# Nanobody substitutions against a bacterial DUF1883 protein

The target was a bacterial DUF1883 domain-containing protein.

Target sequence: MNFLHYELRLKKGDVVEVKIDKQANVQLLDEISFTNYKKGKKYSSIGGLSKDLLVKLTSPYKGLWHLVVDLGGHAGTVKASVQVNKG

Starting nanobody, numbered sequentially along the chain: QVQLVESGGGSVQAGGSLRLSCAASGKIFIIKYMGWFRQAPGKEREGVAALSADGGWTYYADSVKGRFTVSLDNAKNTVYLQMNSLKPEDTALYYCAASDGWLPRRLTVENYDYWGQGTQVTVSA

The two are predicted to dock like this:
């Protein structure tokens, strides 16, 4: 419920730049990991907690990726803007 | 791959304090979360407190909020549980646990992969 979600079709080496307004988890998930995320199951990701307000995540292979921004299960809201730079 | 060793348990009167320690060794760089769980006689193991391995997020069961504090000493790869204002119902075997994956539910036993042997905490009235 309390997460931002962006579907991104990426190629190997594409860089996802995320600007956030506060500390947040910023993660890039493949399809399996996003399914587990939604089910409340353990998952893997690229990225994690960021205290920096500009986050850069690089796609390791082509496919449909899910960028998720959340507050680690804590209450509140986060604002994000997303830009993809082709690598 | 990851070994966890708890210490610091003991007996204390209600209202007292204890600090538990959990030393981690092995492939500790794979750990995403560390947590404390407890099991009282005749009850199921339950989550008490947890933190992300980078120290940025902490989580507490409602029953311990305001009384317990979880913290991390990165230099010693050690997680602490400071337990204040202890009550007889806090009596339990306390376990340290770690997960090598990201967790949407951080106080859930089945989401943790590595476990210590436990340290006993006994709180008398």
């Amino acid at each position: 419920m309390n997460f931002l979600h962006y579907e991104l079709r990426l190629k190997k080496g594409d860089v996802v730049e995320v600007k956030i307004d506060k500390q947040a988890n910023v993660q890039l998930l493949d399809e399996i990991s996003f399914t587990n995320y939604k089910k409340g199951k353990k998952y893997s990701s690229i990225g994690g907690l960021s205290k920096d307000l500009l986050v850069k995540l690089t796609s390791p292979y082509k496919g449909l990726w899910h960028l998720v921004v959340d507050l680690g299960g804590h209450a509140g809201t986060v604002k994000a803007s997303v830009q993809v730079n082709k690598g | 791959q990851v070994q966890l060793v708890e210490s610091g348990g003991g007996s204390v009167q209600a209202g007292g304090s204890l600090r538990l320690s959990c030393a981690a060794s092995g492939k500790i760089f794979i750990i995403k979360y560390m947590g404390w769980f407890r099991q009282a006689p005749g009850k199921e193991r339950e989550g008490v407190a947890a933190l992300s391995a980078d120290g940025g997020w902490t989580y507490y069961a409602d029953s311990v909020k305001g009384r317990f504090t979880v913290s991390l000493d990165n230099a010693k790869n050690t997680v602490y549980l400071q337990m204040n204002s202890l009550k007889p119902e806090d009596t339990a075997l306390y376990y340290c646990a770690a997960s090598d994956g990201w967790l949407p539910r951080r106080l859930t036993v089945e989401n943790y992969d590595y476990w210590g042997q436990g340290t006993q905490v006994t709180v008398s009235a």

All structures and binding outcomes here were predicted by computer, and none was measured in an experiment.

## CDR2 and the target loop around Gly72

The first mutant combined Y59T and D100Q, and ranked far lower than the starting design. The binder's Tyr59 had rested against the target's Gly72 and His74, hydrogen bonding to the Gly72 backbone, while Asp100 in CDR3 had formed a salt bridge with target Lys42. The mutant could not be placed reliably, and either substitution might have been responsible.

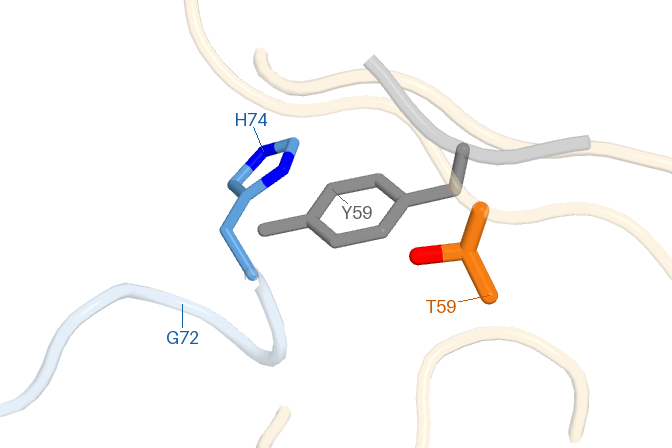
Y59T near target Gly72 and His74, with the old side chain in gray, the new one in orange and target residues in blue. Only one of the repeated predictions is pictured each time, with dashes for its possible hydrogen bonds; a bond that most other predictions lack is treated as absent in the text.

G56S left the ranking about unchanged. Glycine had only grazed the target's Gln23 and Leu49, whereas serine hydrogen bonded to Gln23 and Lys51. However, the binder's Asp54 lost its contact with Leu49 and Trp57 its hydrogen bond to Asn25, perhaps cancelling the gain.

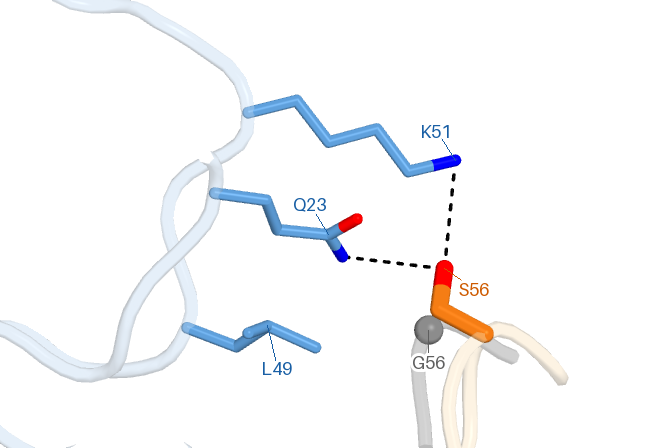
G56S with target Gln23, Leu49 and Lys51.

With T58G and Y59K together, the nanobody was expected to be a much weaker binder. Thr58 had made a backbone hydrogen bond with target His74, but the mutant had no trustworthy docked structure to compare. Losing the Tyr59 ring was again a suspect, as was the flexibility glycine brings.

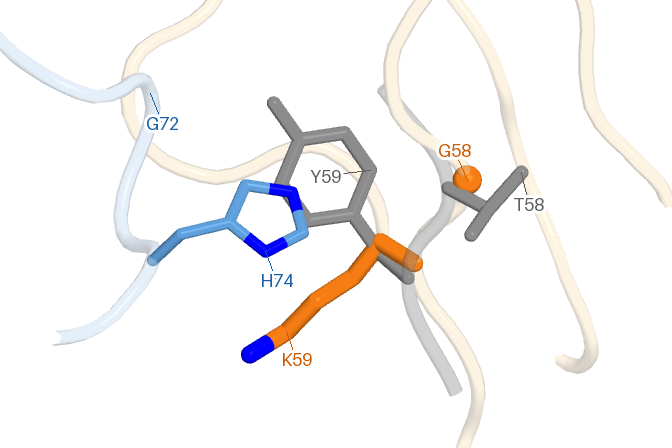
Y59K and T58G near target Gly72 and His74.

## CDR3 near the target's Tyr37

P104R ranked far higher and became the current lead. Proline had sat against the target's Gly40, Lys41 and Tyr43. Arginine reached Met1, Phe3 and Tyr37 instead, hydrogen bonding to the backbones of Met1 and Tyr37. Unlike proline, it can donate hydrogen bonds, which may suit this patch.

Nearby, the binder's Asn111 gained a hydrogen bond to the Gly40 backbone and Asp113 settled against Lys42, although the Asp54 contact with Leu49 and the Trp57 hydrogen bond to Asn25 were lost.

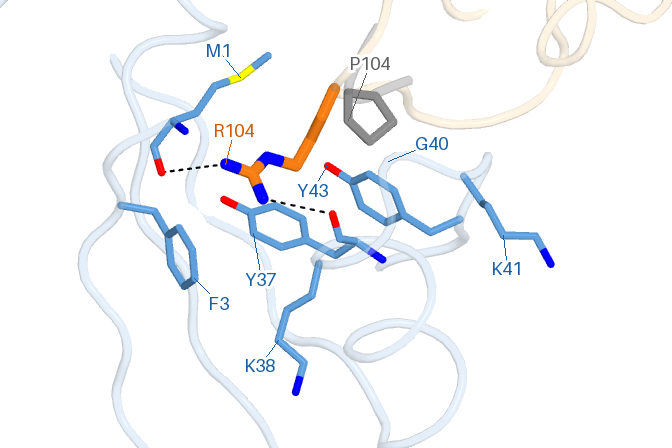
P104R with target Met1, Phe3, Tyr37, Gly40, Lys41 and Tyr43.

## CDR2 beside His74 and Leu49

Y59I was expected to be a weaker binder than the current lead. Isoleucine kept none of tyrosine's contacts with target Gly72 and His74, though Trp57 regained its hydrogen bond to Asn25. This single substitution suggested that the position needed tyrosine's reach and hydroxyl group, and that a hydrophobic side chain was not enough.

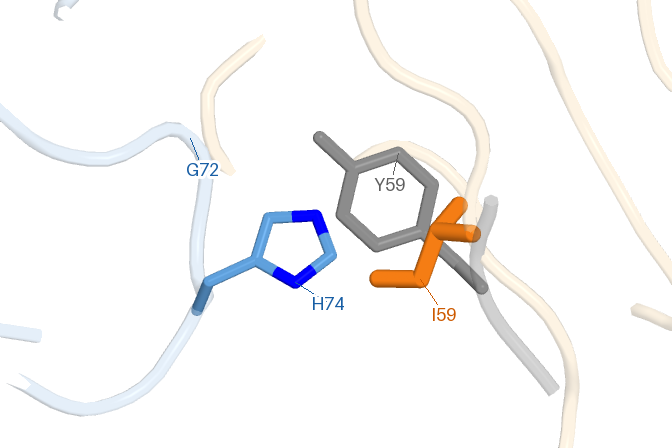
Y59I near target Gly72 and His74.

T58Q made no appreciable difference to the ranking. In the current lead, Thr58 only brushed target His74, and the longer glutamine did no more.

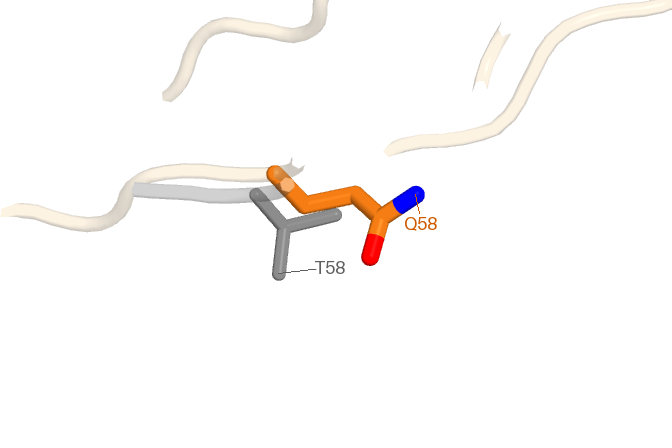
T58Q, with no target residue close enough to be drawn.

D54K also ranked level with the current lead. Aspartate had been at the fringe of target Leu49, and lysine found no lasting partner. Reversing the charge apparently mattered little at this edge of the interface.

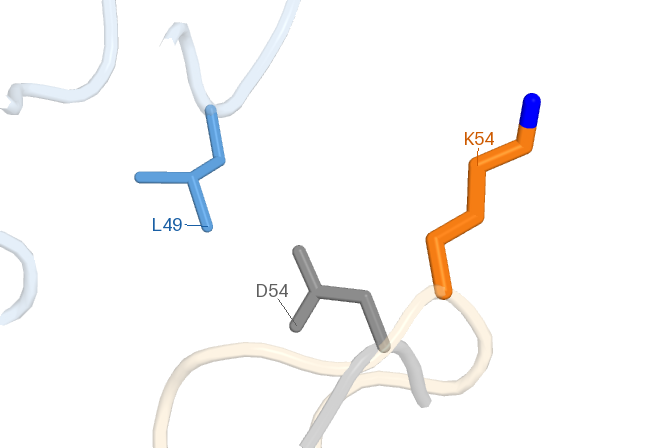
D54K near target Leu49.

## CDR3 along the target's Gly40 and Lys42

The mutant pairing D54V with D100W ranked lower. Valine lost aspartate's marginal contact with target Leu49, while tryptophan lay against Lys42 but could not replace the salt bridge. Since position 54 had tolerated lysine, D100W seemed the likelier cause, although it was not tested alone.

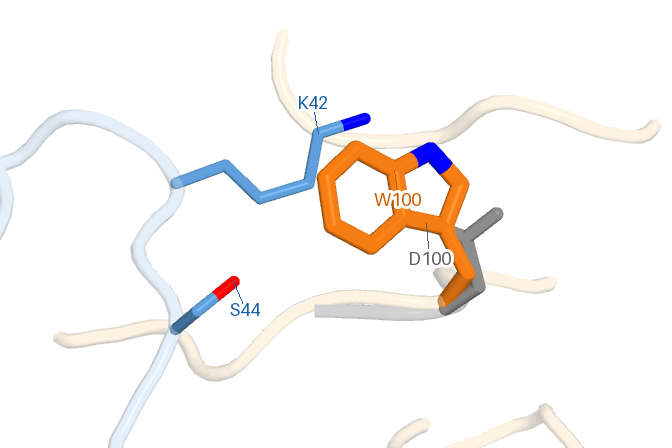
D100W with target Lys42 and Ser44.

Combining R104S and R105D gave about the same ranking as the current lead. Serine gave up the target's Met1 and Phe3 but still touched Tyr37 and hydrogen bonded to its backbone. Aspartate lay against Gly40 as Arg105 had, and Asp54 returned to Leu49. The Tyr37 bond, or simply the absence of proline, may therefore have mattered more than arginine's length or charge.

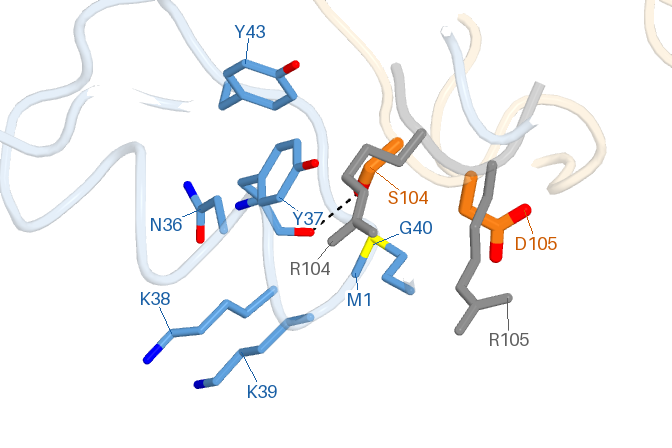
R104S and R105D with target Met1, Tyr37, Lys38, Gly40 and Tyr43.

G56N with L103R was expected to be a far weaker binder. Asn56 touched target Lys51, where glycine had skimmed Gln23. Arg103 lay against Lys42 as leucine had, but now brought positive charges together, a probable source of repulsion. The binder's Trp57 and Arg106 lost interactions with Gly72, and Arg105 left Gly40. New contacts from Trp57 to Gln23 and from Arg104 to the Lys38 backbone did not compensate.

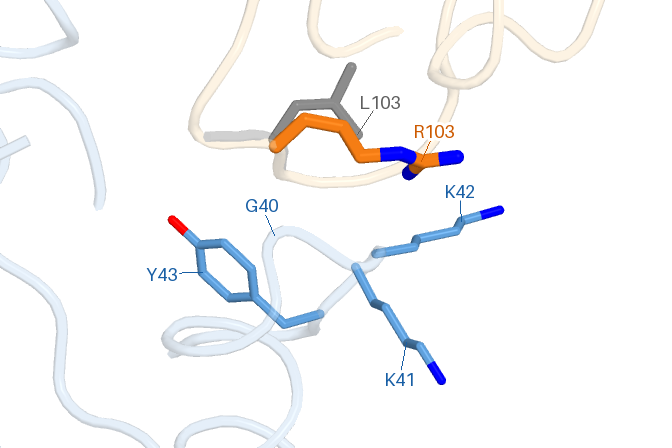
L103R with target Gly40, Lys41, Lys42 and Tyr43.

D54Y plus G101F ranked neither clearly higher nor lower. Tyr54 made no consistent contact, while Phe101 leaned on the target's Lys42 and Tyr43, which glycine had hardly reached. Meanwhile, the Asp100 salt bridge, Asp113's packing against Lys42 and the Asn111 hydrogen bond to Gly40 disappeared. The new ring may have offset these losses, so the Asp100 bridge did not look indispensable.

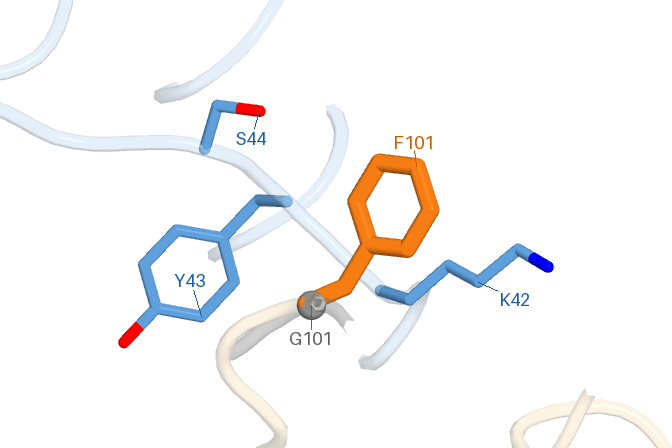
G101F with target Lys42, Tyr43 and Ser44.

A mutant carrying T58N and R105K ranked higher and took over as the current lead. Asn58 remained at the margin of target His74, and Lys105 rested on Gly40 just as arginine had. Asp54 regained Leu49, but that had also happened in an earlier mutant with no benefit. The contacts did not explain the improvement, and neither substitution could be credited alone.

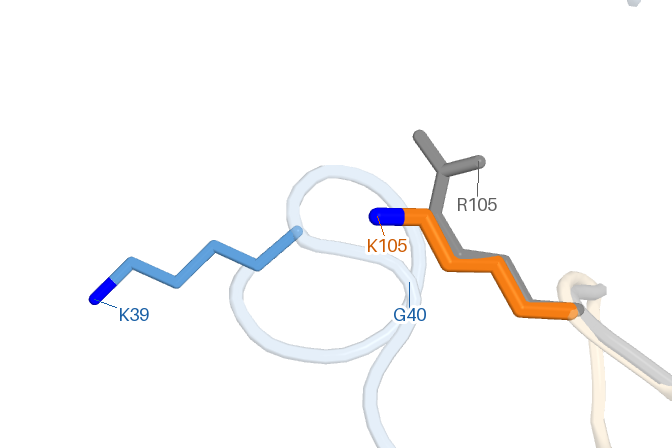
R105K with target Lys39 and Gly40.

L103R, this time on its own, ranked much lower. Arginine again put a positive charge beside target Lys42, where leucine had offered a neutral surface. Neighboring contacts loosened too: Arg104 from Phe3, Lys105 from Gly40 and Arg106 from Gly72. Despite a new backbone hydrogen bond from Gly56 to Gln23, this substitution was enough to cause a large drop.

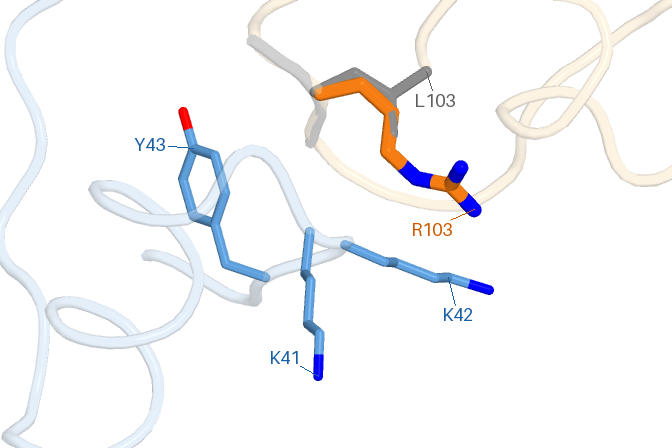
L103R with target Lys41, Lys42 and Tyr43.

## CDR3 against the target's Tyr43 and Ser45

W102Y was expected to be a stronger binder and was carried forward as the current lead. Both aromatic residues lay against target Tyr43 and formed a main-chain hydrogen bond with it. Tyrosine dropped tryptophan's contacts with Ser44 and Gly48, and touched Ser45 without hydrogen bonding to it. The smaller ring may have fitted more comfortably, but the contacts gave no clear reason for the gain.

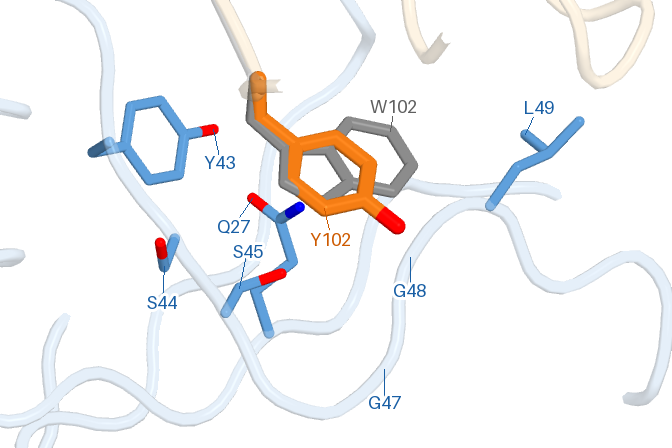
W102Y with target Tyr43, Ser44, Ser45, Gly48 and Leu49.

Introducing S99E and Y102R together sent the ranking far lower. Ser99 had been only loosely associated with target Lys42, while Tyr102 had engaged Tyr43 and Ser45. No dependable complex was predicted. Replacing a flat ring with a flexible, charged chain was a plausible cause, though the glutamate could have contributed.

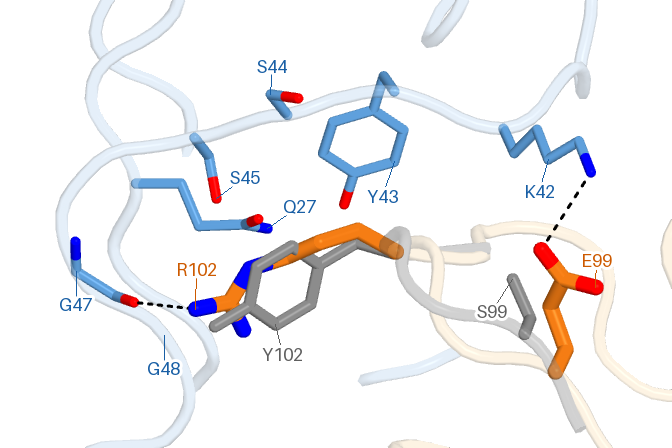
Y102R and S99E near target Lys42, Tyr43, Ser44 and Ser45.

L103F was expected to be a much weaker binder. Phenylalanine touched target Lys42 as leucine had, and Asn111 joined it there. However, Arg104 and Arg106 lost their hydrogen bonds to the backbones of Tyr37 and Gly72, and Lys105 left Gly40. Because both a neutral ring and arginine disturbed the loop, size and shape probably mattered here, beyond any effect of charge.

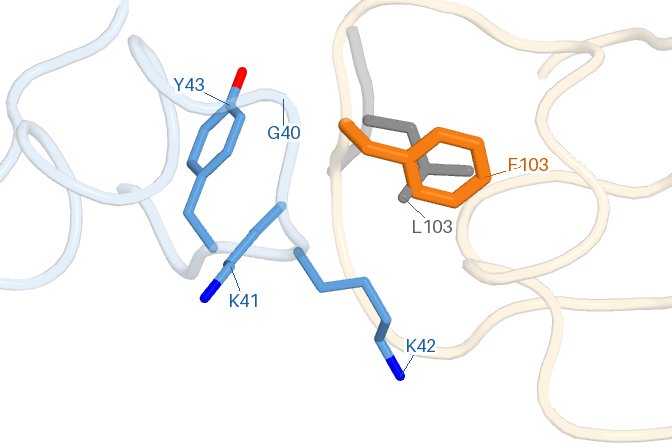
L103F with target Gly40, Lys41, Lys42 and Tyr43.

## The CDR2 turn at Leu49

G55N ranked lower than the current lead. Asparagine made fuller contact with target Leu49 than glycine had, but Asp54 came away from Leu49, Trp57 from Asn25 and Tyr59 from His74. The added side chain may have shifted the turn and unseated its neighbors.

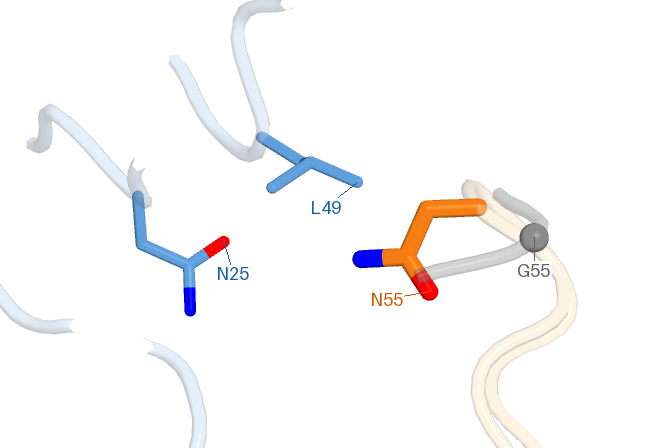
G55N with target Asn25 and Leu49.

## The base of CDR3 and Lys42

D113W produced a far lower ranking. Aspartate had nestled against target Lys42 and formed a salt bridge with it, whereas the bulky, neutral tryptophan scarcely reached the lysine. Over in CDR2, Tyr59 also lost contact with His74. The result suggested that a small acidic residue suited this position.

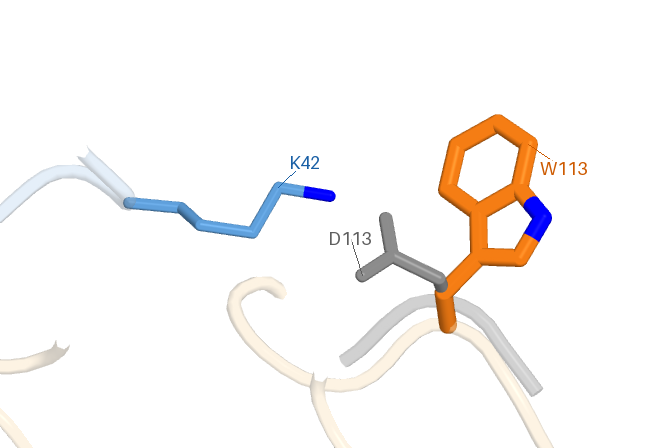
D113W near target Lys42.

The mutant with D54F and D113Q was expected to be a weaker binder. Phe54 lost aspartate's contact with target Leu49, and Gln113 stayed against Lys42 without a salt bridge. Trp57 and Tyr59 also slipped from Asn25 and His74, respectively. The drop was consistent with a need for negative charge at 113, though D54F could have shared the blame.

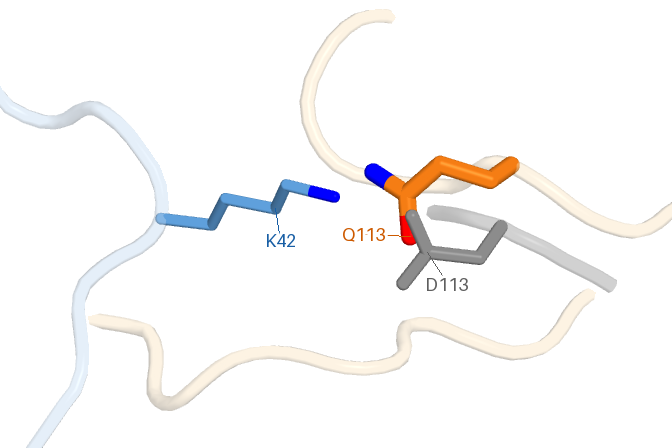
D113Q with target Lys42.

## What this target wants from a binder

The best design carried T58N, W102Y, P104R and R105K. It ranked far higher than the starting nanobody, and its interface was predicted with confidence.

Final sequence: QVQLVESGGGSVQAGGSLRLSCAASGKIFIIKYMGWFRQAPGKEREGVAALSADGGWNYYADSVKGRFTVSLDNAKNTVYLQMNSLKPEDTALYYCAASDGYLRKRLTVENYDYWGQGTQVTVSA

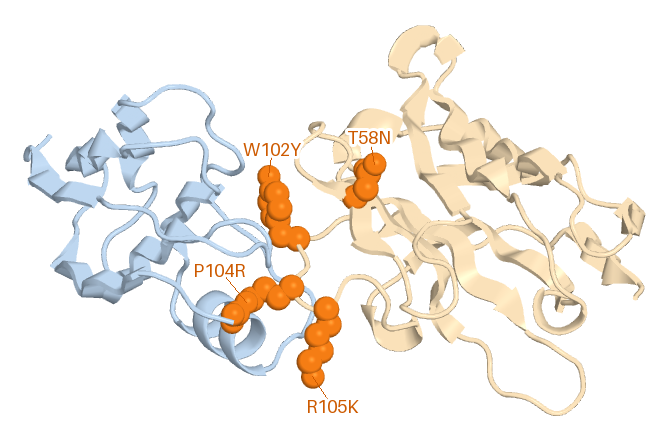
The whole final complex, with the target in pale blue, the binder in pale orange and side chains that differ from the start as orange spheres.

In CDR3, the predictions favor an aromatic residue at 102 against target Tyr43, with tyrosine ahead of tryptophan. At target Lys42, they favor Leu103 and the negative charge of Asp113, with Asp100 as a supporting partner. Position 104 does best with a hydrogen bond donor that reaches the Tyr37 backbone: arginine, or apparently serine.

In CDR2, they favor Tyr59 against target Gly72 and His74, and glycine at 55. Trp57, spanning Asn25, Leu49 and the Gly72 loop, and CDR3's Arg106, bonded to the Gly72 backbone, also carry the modelled interface, though neither was substituted. Positions 54, 58 and 105 look more forgiving.

The predictions argue against proline at 104, larger residues at 103, and losing either the ring at 59 or the charge at 113. A new contact is also worth little if it pulls neighboring residues off the target.